User: The target is a four-helix bundle protein from Bdellovibrionota, with a phenylalanine standing out from its last helix. A 92-residue minibinder covers that ring.

Target: MKSTKVYSDCYQAAIQIFHRTKSFPKALRPTLGRKIEEASLNCLLSVRKAGVTKASVRLRHLYSASESLDEIRTLIQFSRDMQALNVAGFSEITTLTKEIGKEIGGFIRFERKNAHPES

Starting binder: DLDELFEELLSIDFDGENDEALKILQRLVEEIESIDDEDERYKYARMFFEAVMQIGKKFDGNEDNSLEVSPDEDGYIYVYGADNSVLVKLKV

Folding the sequences together gives this model.
Amino acid sequence: MKSTKVYSDCYQAAIQIFHRTKSFPKALRPTLGRKIEEASLNCLLSVRKAGVTKASVRLRHLYSASESLDEIRTLIQFSRDMQALNVAGFSEITTLTKEIGKEIGGFIRFERKNAHPES
Amino acid sequence: DLDELFEELLSIDFDGENDEALKILQRLVEEIESIDDEDERYKYARMFFEAVMQIGKKFDGNEDNSLEVSPDEDGYIYVYGADNSVLVKLKV
């Protein structure tokens, strides 16, 4: 269910990642390619859960999404260093992960600030 | 009255283009941003966020009618329309 921008951006990032891993060297595709694909899906599913769960448990899913995003960033950089991603693919995915990072961070900050145990 | 604006917003039928909904969203942003008390302003900002999320879920799979909400690190809550344009933004 799309109701947050971060979900839509994660969806696009996953599409781009799967598109690019199709072209990975055959030796790297079942290892590096699969790991990035899994991290991208974990991030996407975590932000979907954050969008459909109650505010009280939303932070748990946002932290999980943030962890998955960090994994994507690491593996995308490694994929570039291994020349499995060209410059265009690296730039495109990095732009998306930067935007997703801002959205997850803002979401986390917003959820923490609106906790009012005594009010 | 903010409570009346939220009730109006949630009662709107979003089956098509609805200038009334946009006007209500704009009024909500103006009223919430005018609240001096930070805690009260955040209370209504959360109500705004949850209301837009709830409405956006009604548009599942409809690319002609889309409402997406996103808090951002810059301190704003953005509301996006079907063409990914910013319809309103709320400073929190």

How do they meet?

Expert: The binder's third helix and first two strands surround the target's Phe110, while the first strand also pairs with the target's N-terminal segment. All structures and binding outcomes here are computed predictions, not measurements.

User: Do the binder mutations leucine 67 to glutamine and asparagine 84 to phenylalanine hurt or help binding?

Expert: They are predicted to hurt badly. The original loop residues only graze the target's Ser3 and Lys5, respectively. The variant has no reliable pose, so the cause is unclear.

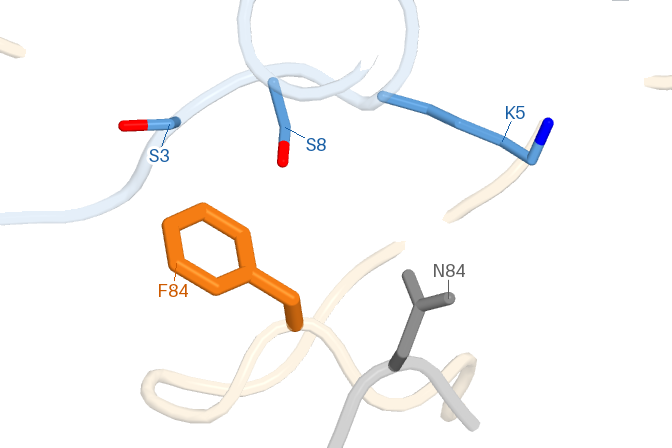
Asparagine 84 to phenylalanine near target Ser3, Lys5 and Ser8, with the old side chain gray, the new one orange and target residues blue. These views use one predicted model apiece and draw its polar contacts as dashes; the text counts only contacts that most of the models share.

User: With glycine 56 to leucine and proline 71 to arginine, does the binder hold on more tightly?

Expert: Seemingly not; its predicted grip loosens sharply. Binder Pro71 rests against the target's Phe107 and Phe110, and Gly56 lies near the target's N-terminus. Either larger replacement could crowd the interface, though the variant cannot be placed confidently.

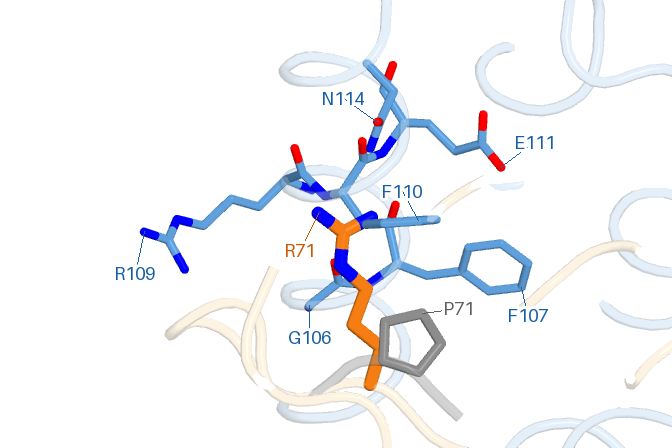
Proline 71 to arginine, overlaid on the earlier pose, near target Phe107 and Phe110.

User: Does affinity rise or fall with aspartate 60 to glutamate and glutamate 68 to leucine?

Expert: Neither; predicted affinity is conserved. On the binder's first strand, Leu68 gives up a hydrogen bond to target Ser8 but lies along Ser3, Thr4 and Lys5. The binder's loop at 60 eases off target Met1. Gains and losses may cancel.

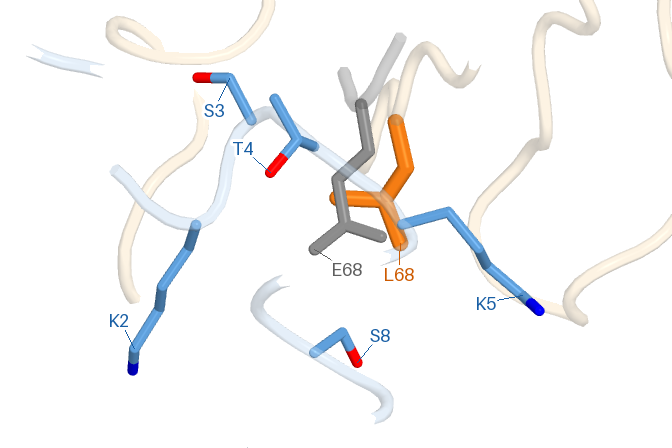
Glutamate 68 to leucine beside target Ser3, Thr4, Lys5 and Ser8.

User: Is glutamate 68 to leucine with aspartate 74 to glutamate helpful or harmful?

Expert: Very helpful, by prediction, and this becomes the working design. Binder Leu68 spans the target from Lys2 to Lys5, binder Glu63 gains a salt bridge to target Lys2, and the new loop glutamate brushes target Arg109. Leucine plausibly suits the carbon-rich parts of that N-terminal stretch, but it brought no net gain with its previous partner, so the credit stays with the pair.

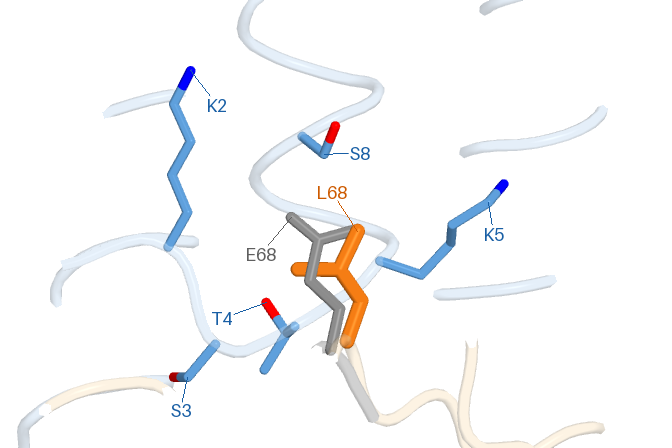
Glutamate 68 to leucine along target Lys2, Ser3, Thr4 and Lys5.

User: Do glutamate 63 to glutamine and valine 69 to arginine tighten the hold?

Expert: No, the modelled hold is far weaker, with no dependable pose. Glutamine removes the charge that paired with target Lys2. Binder Val69 makes backbone hydrogen bonds with target Ser3 and Lys5, and a long, positive side chain might disturb that pairing.

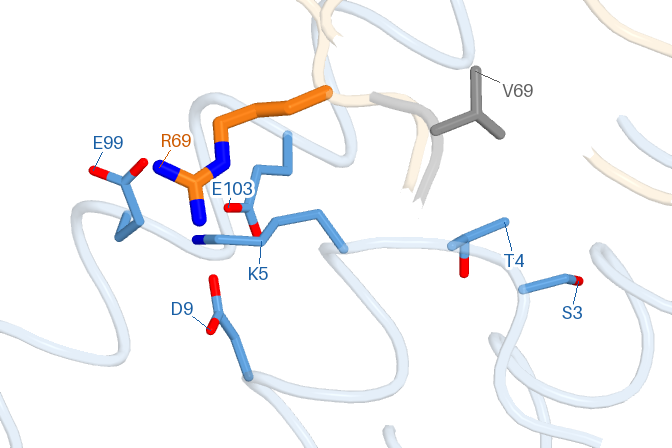
Valine 69 to arginine, overlaid on the earlier pose, near target Ser3, Thr4 and Lys5.

User: Is affinity gained or lost with methionine 53 to glycine and isoleucine 77 to alanine?

Expert: Much of the predicted affinity is lost, and the docking becomes uncertain. Binder Met53 met the target's Gly51 and Arg58, while Ile77, on the second strand, met its Phe110. Both mutations strip hydrophobic surface, and glycine may also destabilize the third helix.

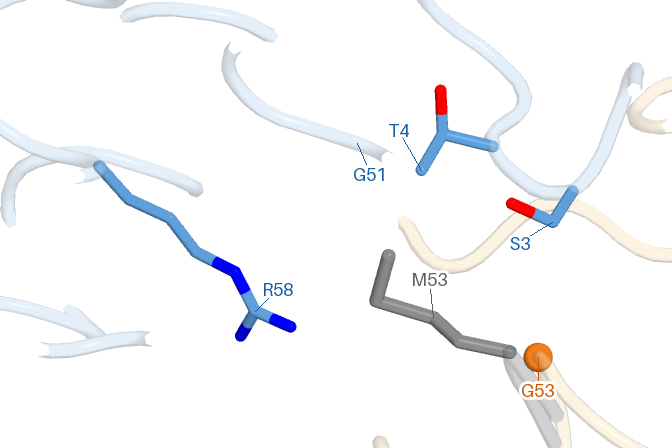
Methionine 53 to glycine, overlaid on the earlier pose, near target Thr4, Gly51 and Arg58.

User: Do glutamate 50 to histidine and aspartate 72 to tyrosine help or hurt?

Expert: They hurt predicted binding severely. Histidine lacks the negative charge behind binder Glu50's salt bridge with target Arg58, and tyrosine adds bulk near target Gly106. Without a trustworthy pose, both explanations are tentative.

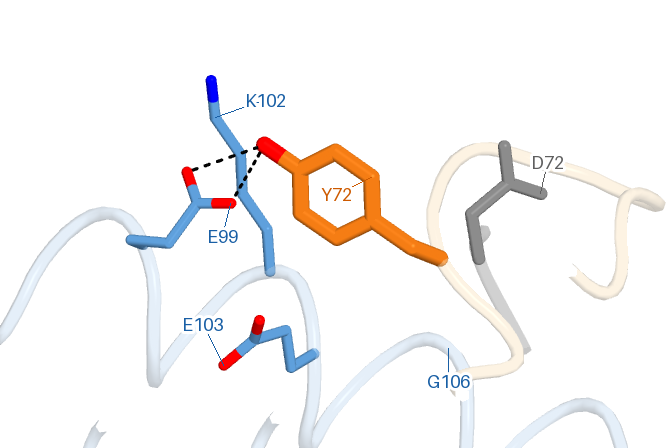
Aspartate 72 to tyrosine near target Lys102, Glu103 and Gly106.

User: Is the grip firmer with glycine 56 to leucine and aspartate 60 to phenylalanine?

Expert: No, it is predicted to be much looser, and no convincing complex emerges. Both original residues skim the target's N-terminus. Leucine at 56 has now appeared in two large losses, suggesting limited room, although it is never tested alone.

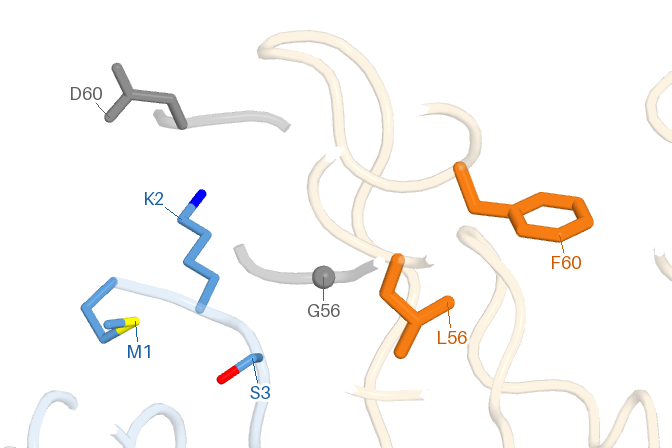
Glycine 56 to leucine and aspartate 60 to phenylalanine near target Met1, Lys2 and Ser3.

User: What happens to affinity with aspartate 19 to serine and phenylalanine 49 to isoleucine?

Expert: Predicted affinity rises, and both mutations join the working design. Binder position 19 lies away from the interface. In the third helix, Ile49 keeps contact with target Phe110 but lets go of Phe107, while binder Ala45 now reaches Phe110 and binder Pro71 reaches target Gly106. The smaller side chain may let the surfaces settle together, though a contribution from serine cannot be excluded.

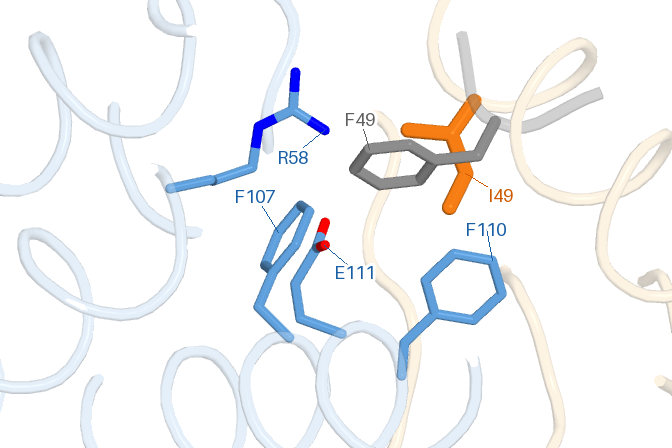
Phenylalanine 49 to isoleucine beside target Phe107 and Phe110.

User: Do glutamate 20 to serine and tyrosine 78 to threonine hurt or help?

Expert: They hurt, according to the prediction. Neither position has lasting contact with the target, yet binder Pro71 slips off target Phe110. An indirect effect on the binder's shape is possible, but local contacts offer no explanation.

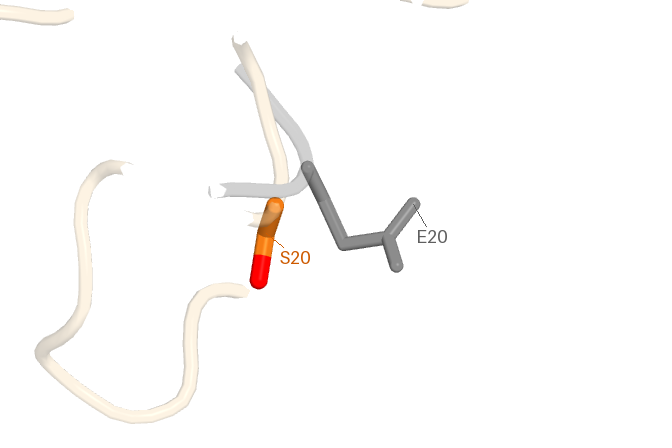
Glutamate 20 to serine, with no target residue close enough to be drawn.

User: Does the binder hold tighter with isoleucine 49 to valine and tyrosine 80 to phenylalanine?

Expert: Seemingly not; its predicted grip stays similar, so the working design stands. Binder Val49 still meets target Phe110, and the ring at 80 still lies against target Lys5. A smaller branched side chain and the missing hydroxyl both appear tolerable.

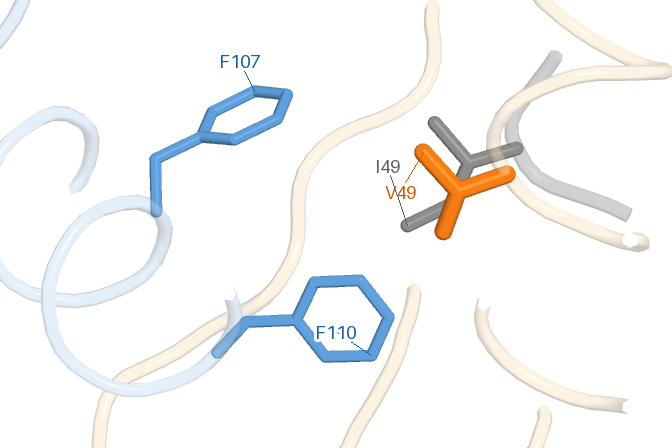
Isoleucine 49 to valine near target Phe107 and Phe110.

User: Do arginine 46 to tyrosine and isoleucine 49 to tyrosine gain or lose affinity?

Expert: They lose predicted affinity. Both tyrosines touch target Phe110 and hydrogen-bond to target Glu111, but binder Arg46's salt bridge with that glutamate disappears. The new bonds may not repay the lost charge pair, or the rings may hold the surfaces apart.

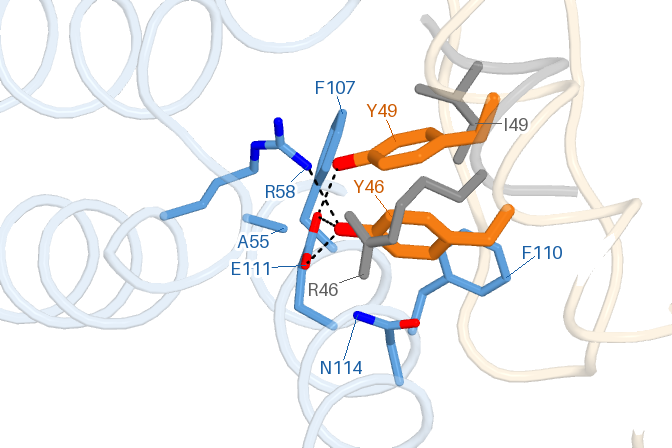
Arginine 46 to tyrosine and isoleucine 49 to tyrosine near target Arg58, Phe110 and Glu111.

User: Are aspartate 72 to threonine and glutamate 74 to glutamine good or bad for binding?

Expert: Neither, in the prediction, and they are not kept. Before and after, binder position 72 only brushes target Gly106 and Arg109, and position 74 only Arg109. Negative charge seems dispensable at both, which argues against charge explaining the earlier gain with Glu74.

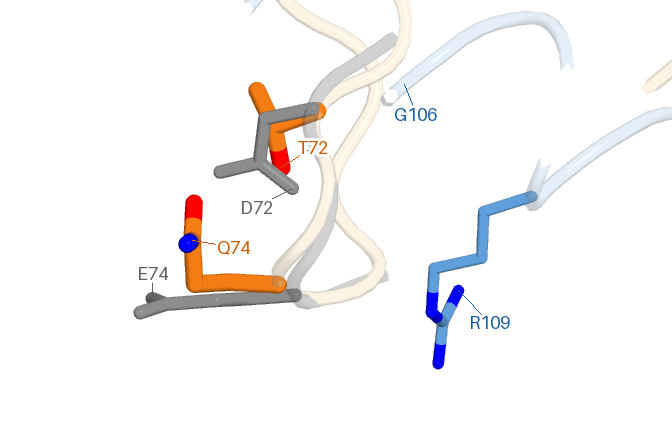
Aspartate 72 to threonine and glutamate 74 to glutamine near target Gly106 and Arg109.

User: Do methionine 53 to leucine and aspartate 60 to glutamate strengthen the grip?

Expert: No, the computed grip loosens. Binder residue 53 trades target Thr4 for Met1 and Ser3, while Glu60 reaches target Lys2. Branched leucine may fit less well than flexible methionine, but this trial cannot separate the mutations.

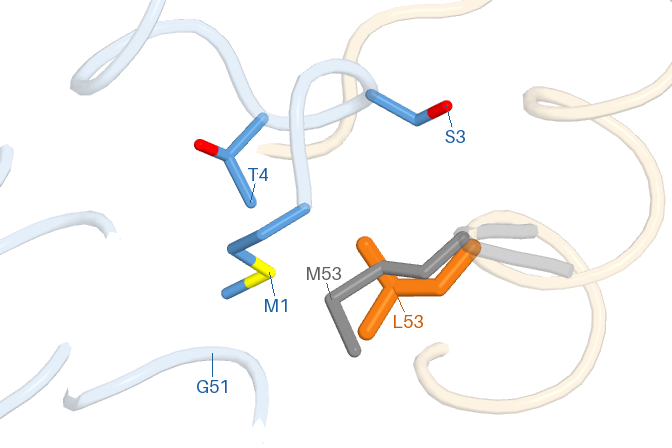
Methionine 53 to leucine near target Met1, Ser3 and Thr4.

User: Does affinity go up or down with arginine 46 to glutamine and leucine 68 to lysine?

Expert: Predicted affinity goes down. Binder Gln46 hydrogen-bonds to target Asn114, but the salt bridge to target Glu111 is again gone. Binder Lys68 keeps leucine's contacts while bringing positive charge beside target Lys5. Either change could be costly.

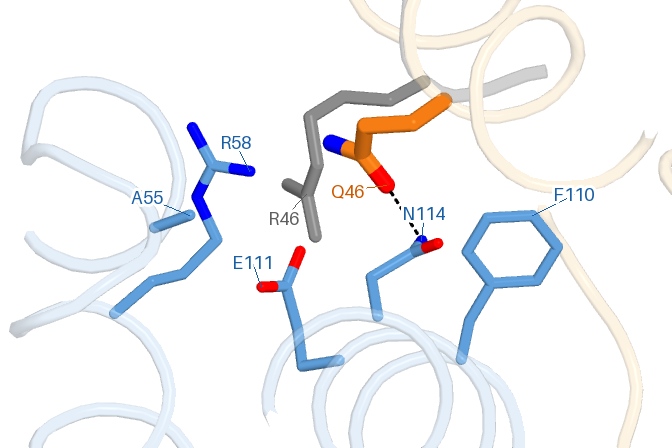
Arginine 46 to glutamine near target Phe110, Glu111 and Asn114.

User: Do glutamate 50 to aspartate and leucine 67 to arginine help or hurt?

Expert: They are expected to hurt binding. Binder Asp50 keeps the charge but loses the salt bridge to target Arg58, probably because it is too short. Binder Arg67 only grazes target Ser3, as leucine did.

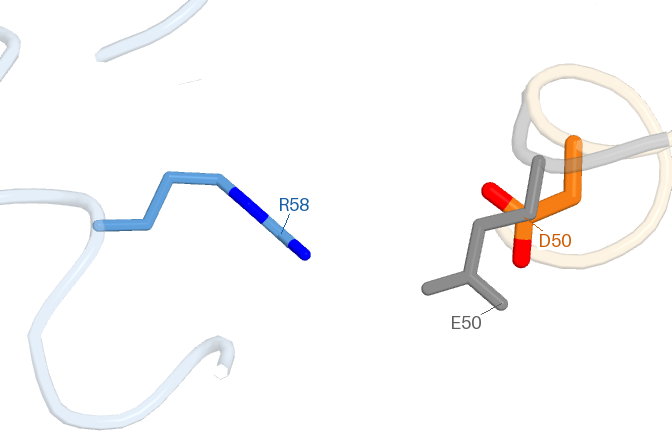
Glutamate 50 to aspartate near target Arg58.

User: Is the hold tighter with proline 71 to threonine and aspartate 72 to histidine?

Expert: No, the predicted hold slackens greatly. Binder Thr71 hydrogen-bonds to the backbone of target Phe107 but loses Phe110, and binder His72 shifts toward target Lys102 and Glu103. The neighboring binder Glu73 loses its contacts too, suggesting that proline helps position this stretch.

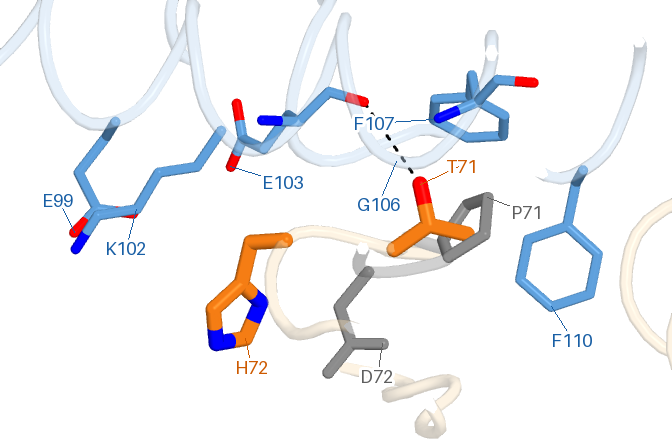
Proline 71 to threonine and aspartate 72 to histidine near target Lys102, Glu103, Phe107 and Phe110.

User: Is affinity gained or lost with glutamate 73 to alanine and asparagine 84 to alanine?

Expert: The model predicts a loss. Binder Ala73 retains the backbone hydrogen bond to target Arg109 but no longer covers Gly105, while position 84 stays marginal. A glycine leaves its helix surface open, so a longer side chain may fill it better.

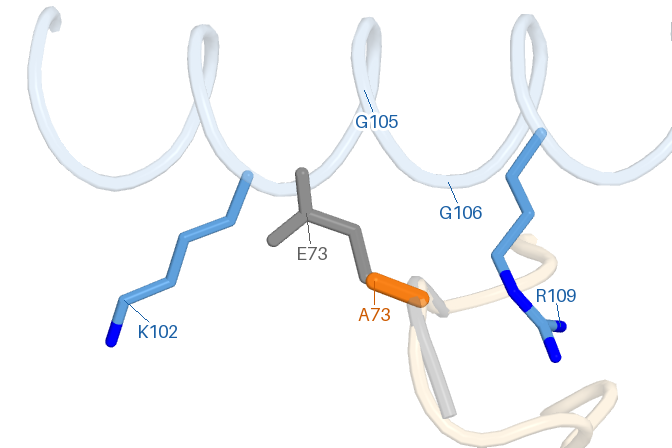
Glutamate 73 to alanine near target Gly105 and Arg109.

User: Do methionine 53 to serine and glutamate 74 to tyrosine hurt or help?

Expert: They hurt predicted binding. Binder Ser53 touches target Met1 and makes a backbone hydrogen bond with Ser3, but leaves Thr4. Binder Tyr74 remains at the fringe of target Arg109. As with leucine at 53, losing the Thr4 contact may matter.

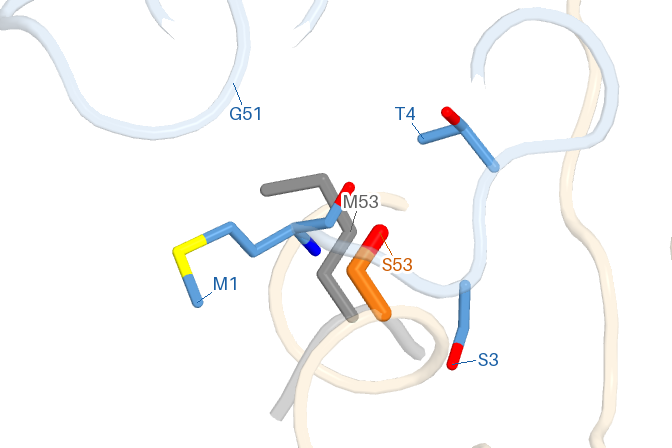
Methionine 53 to serine near target Met1, Ser3 and Thr4.

User: Which design is best overall, and what does this target want?

Expert: The best carries aspartate 19 to serine, phenylalanine 49 to isoleucine, glutamate 68 to leucine and aspartate 74 to glutamate. It is predicted to bind far better than the start, with a confidently modelled interface.

Final binder: DLDELFEELLSIDFDGENSEALKILQRLVEEIESIDDEDERYKYARMFIEAVMQIGKKFDGNEDNSLLVSPDEEGYIYVYGADNSVLVKLKV

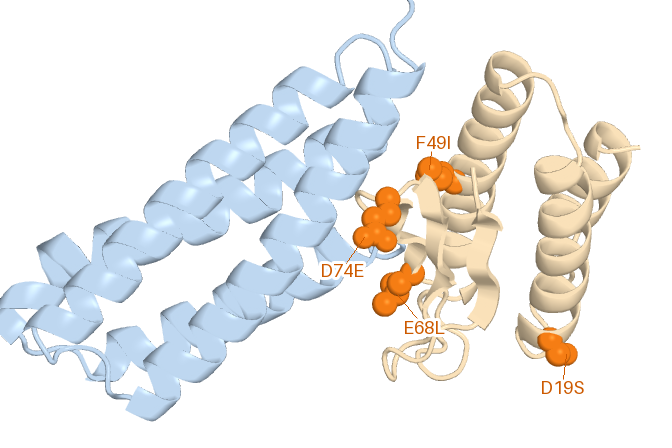
The final complex, with the target pale blue, the binder pale orange and side chains that differ from the start as orange spheres.

The predictions favor a hydrophobic cradle for target Phe110, built from binder Tyr42, Ala45, Pro71, Ile77 and a modest branched residue at 49, either isoleucine or valine. Around it, they favor long charged side chains: binder Arg46 for target Glu111 and binder Glu50 for target Arg58. Binder Glu73 adds cover over target Gly105.

At the target's N-terminus, they favor backbone pairing through binder Val69, flanked by leucine at 68, methionine at 53 against target Thr4, and an aromatic ring at 80 against target Lys5.

Since mutations come in pairs, individual cautions are inferences. The predictions disfavor replacing binder Pro71, breaking the salt bridges at 46 and 50, swapping out Met53, and adding bulk at 56 or 72. They also disfavor trading close hydrophobic fit or charge pairing for extra hydrogen bonds.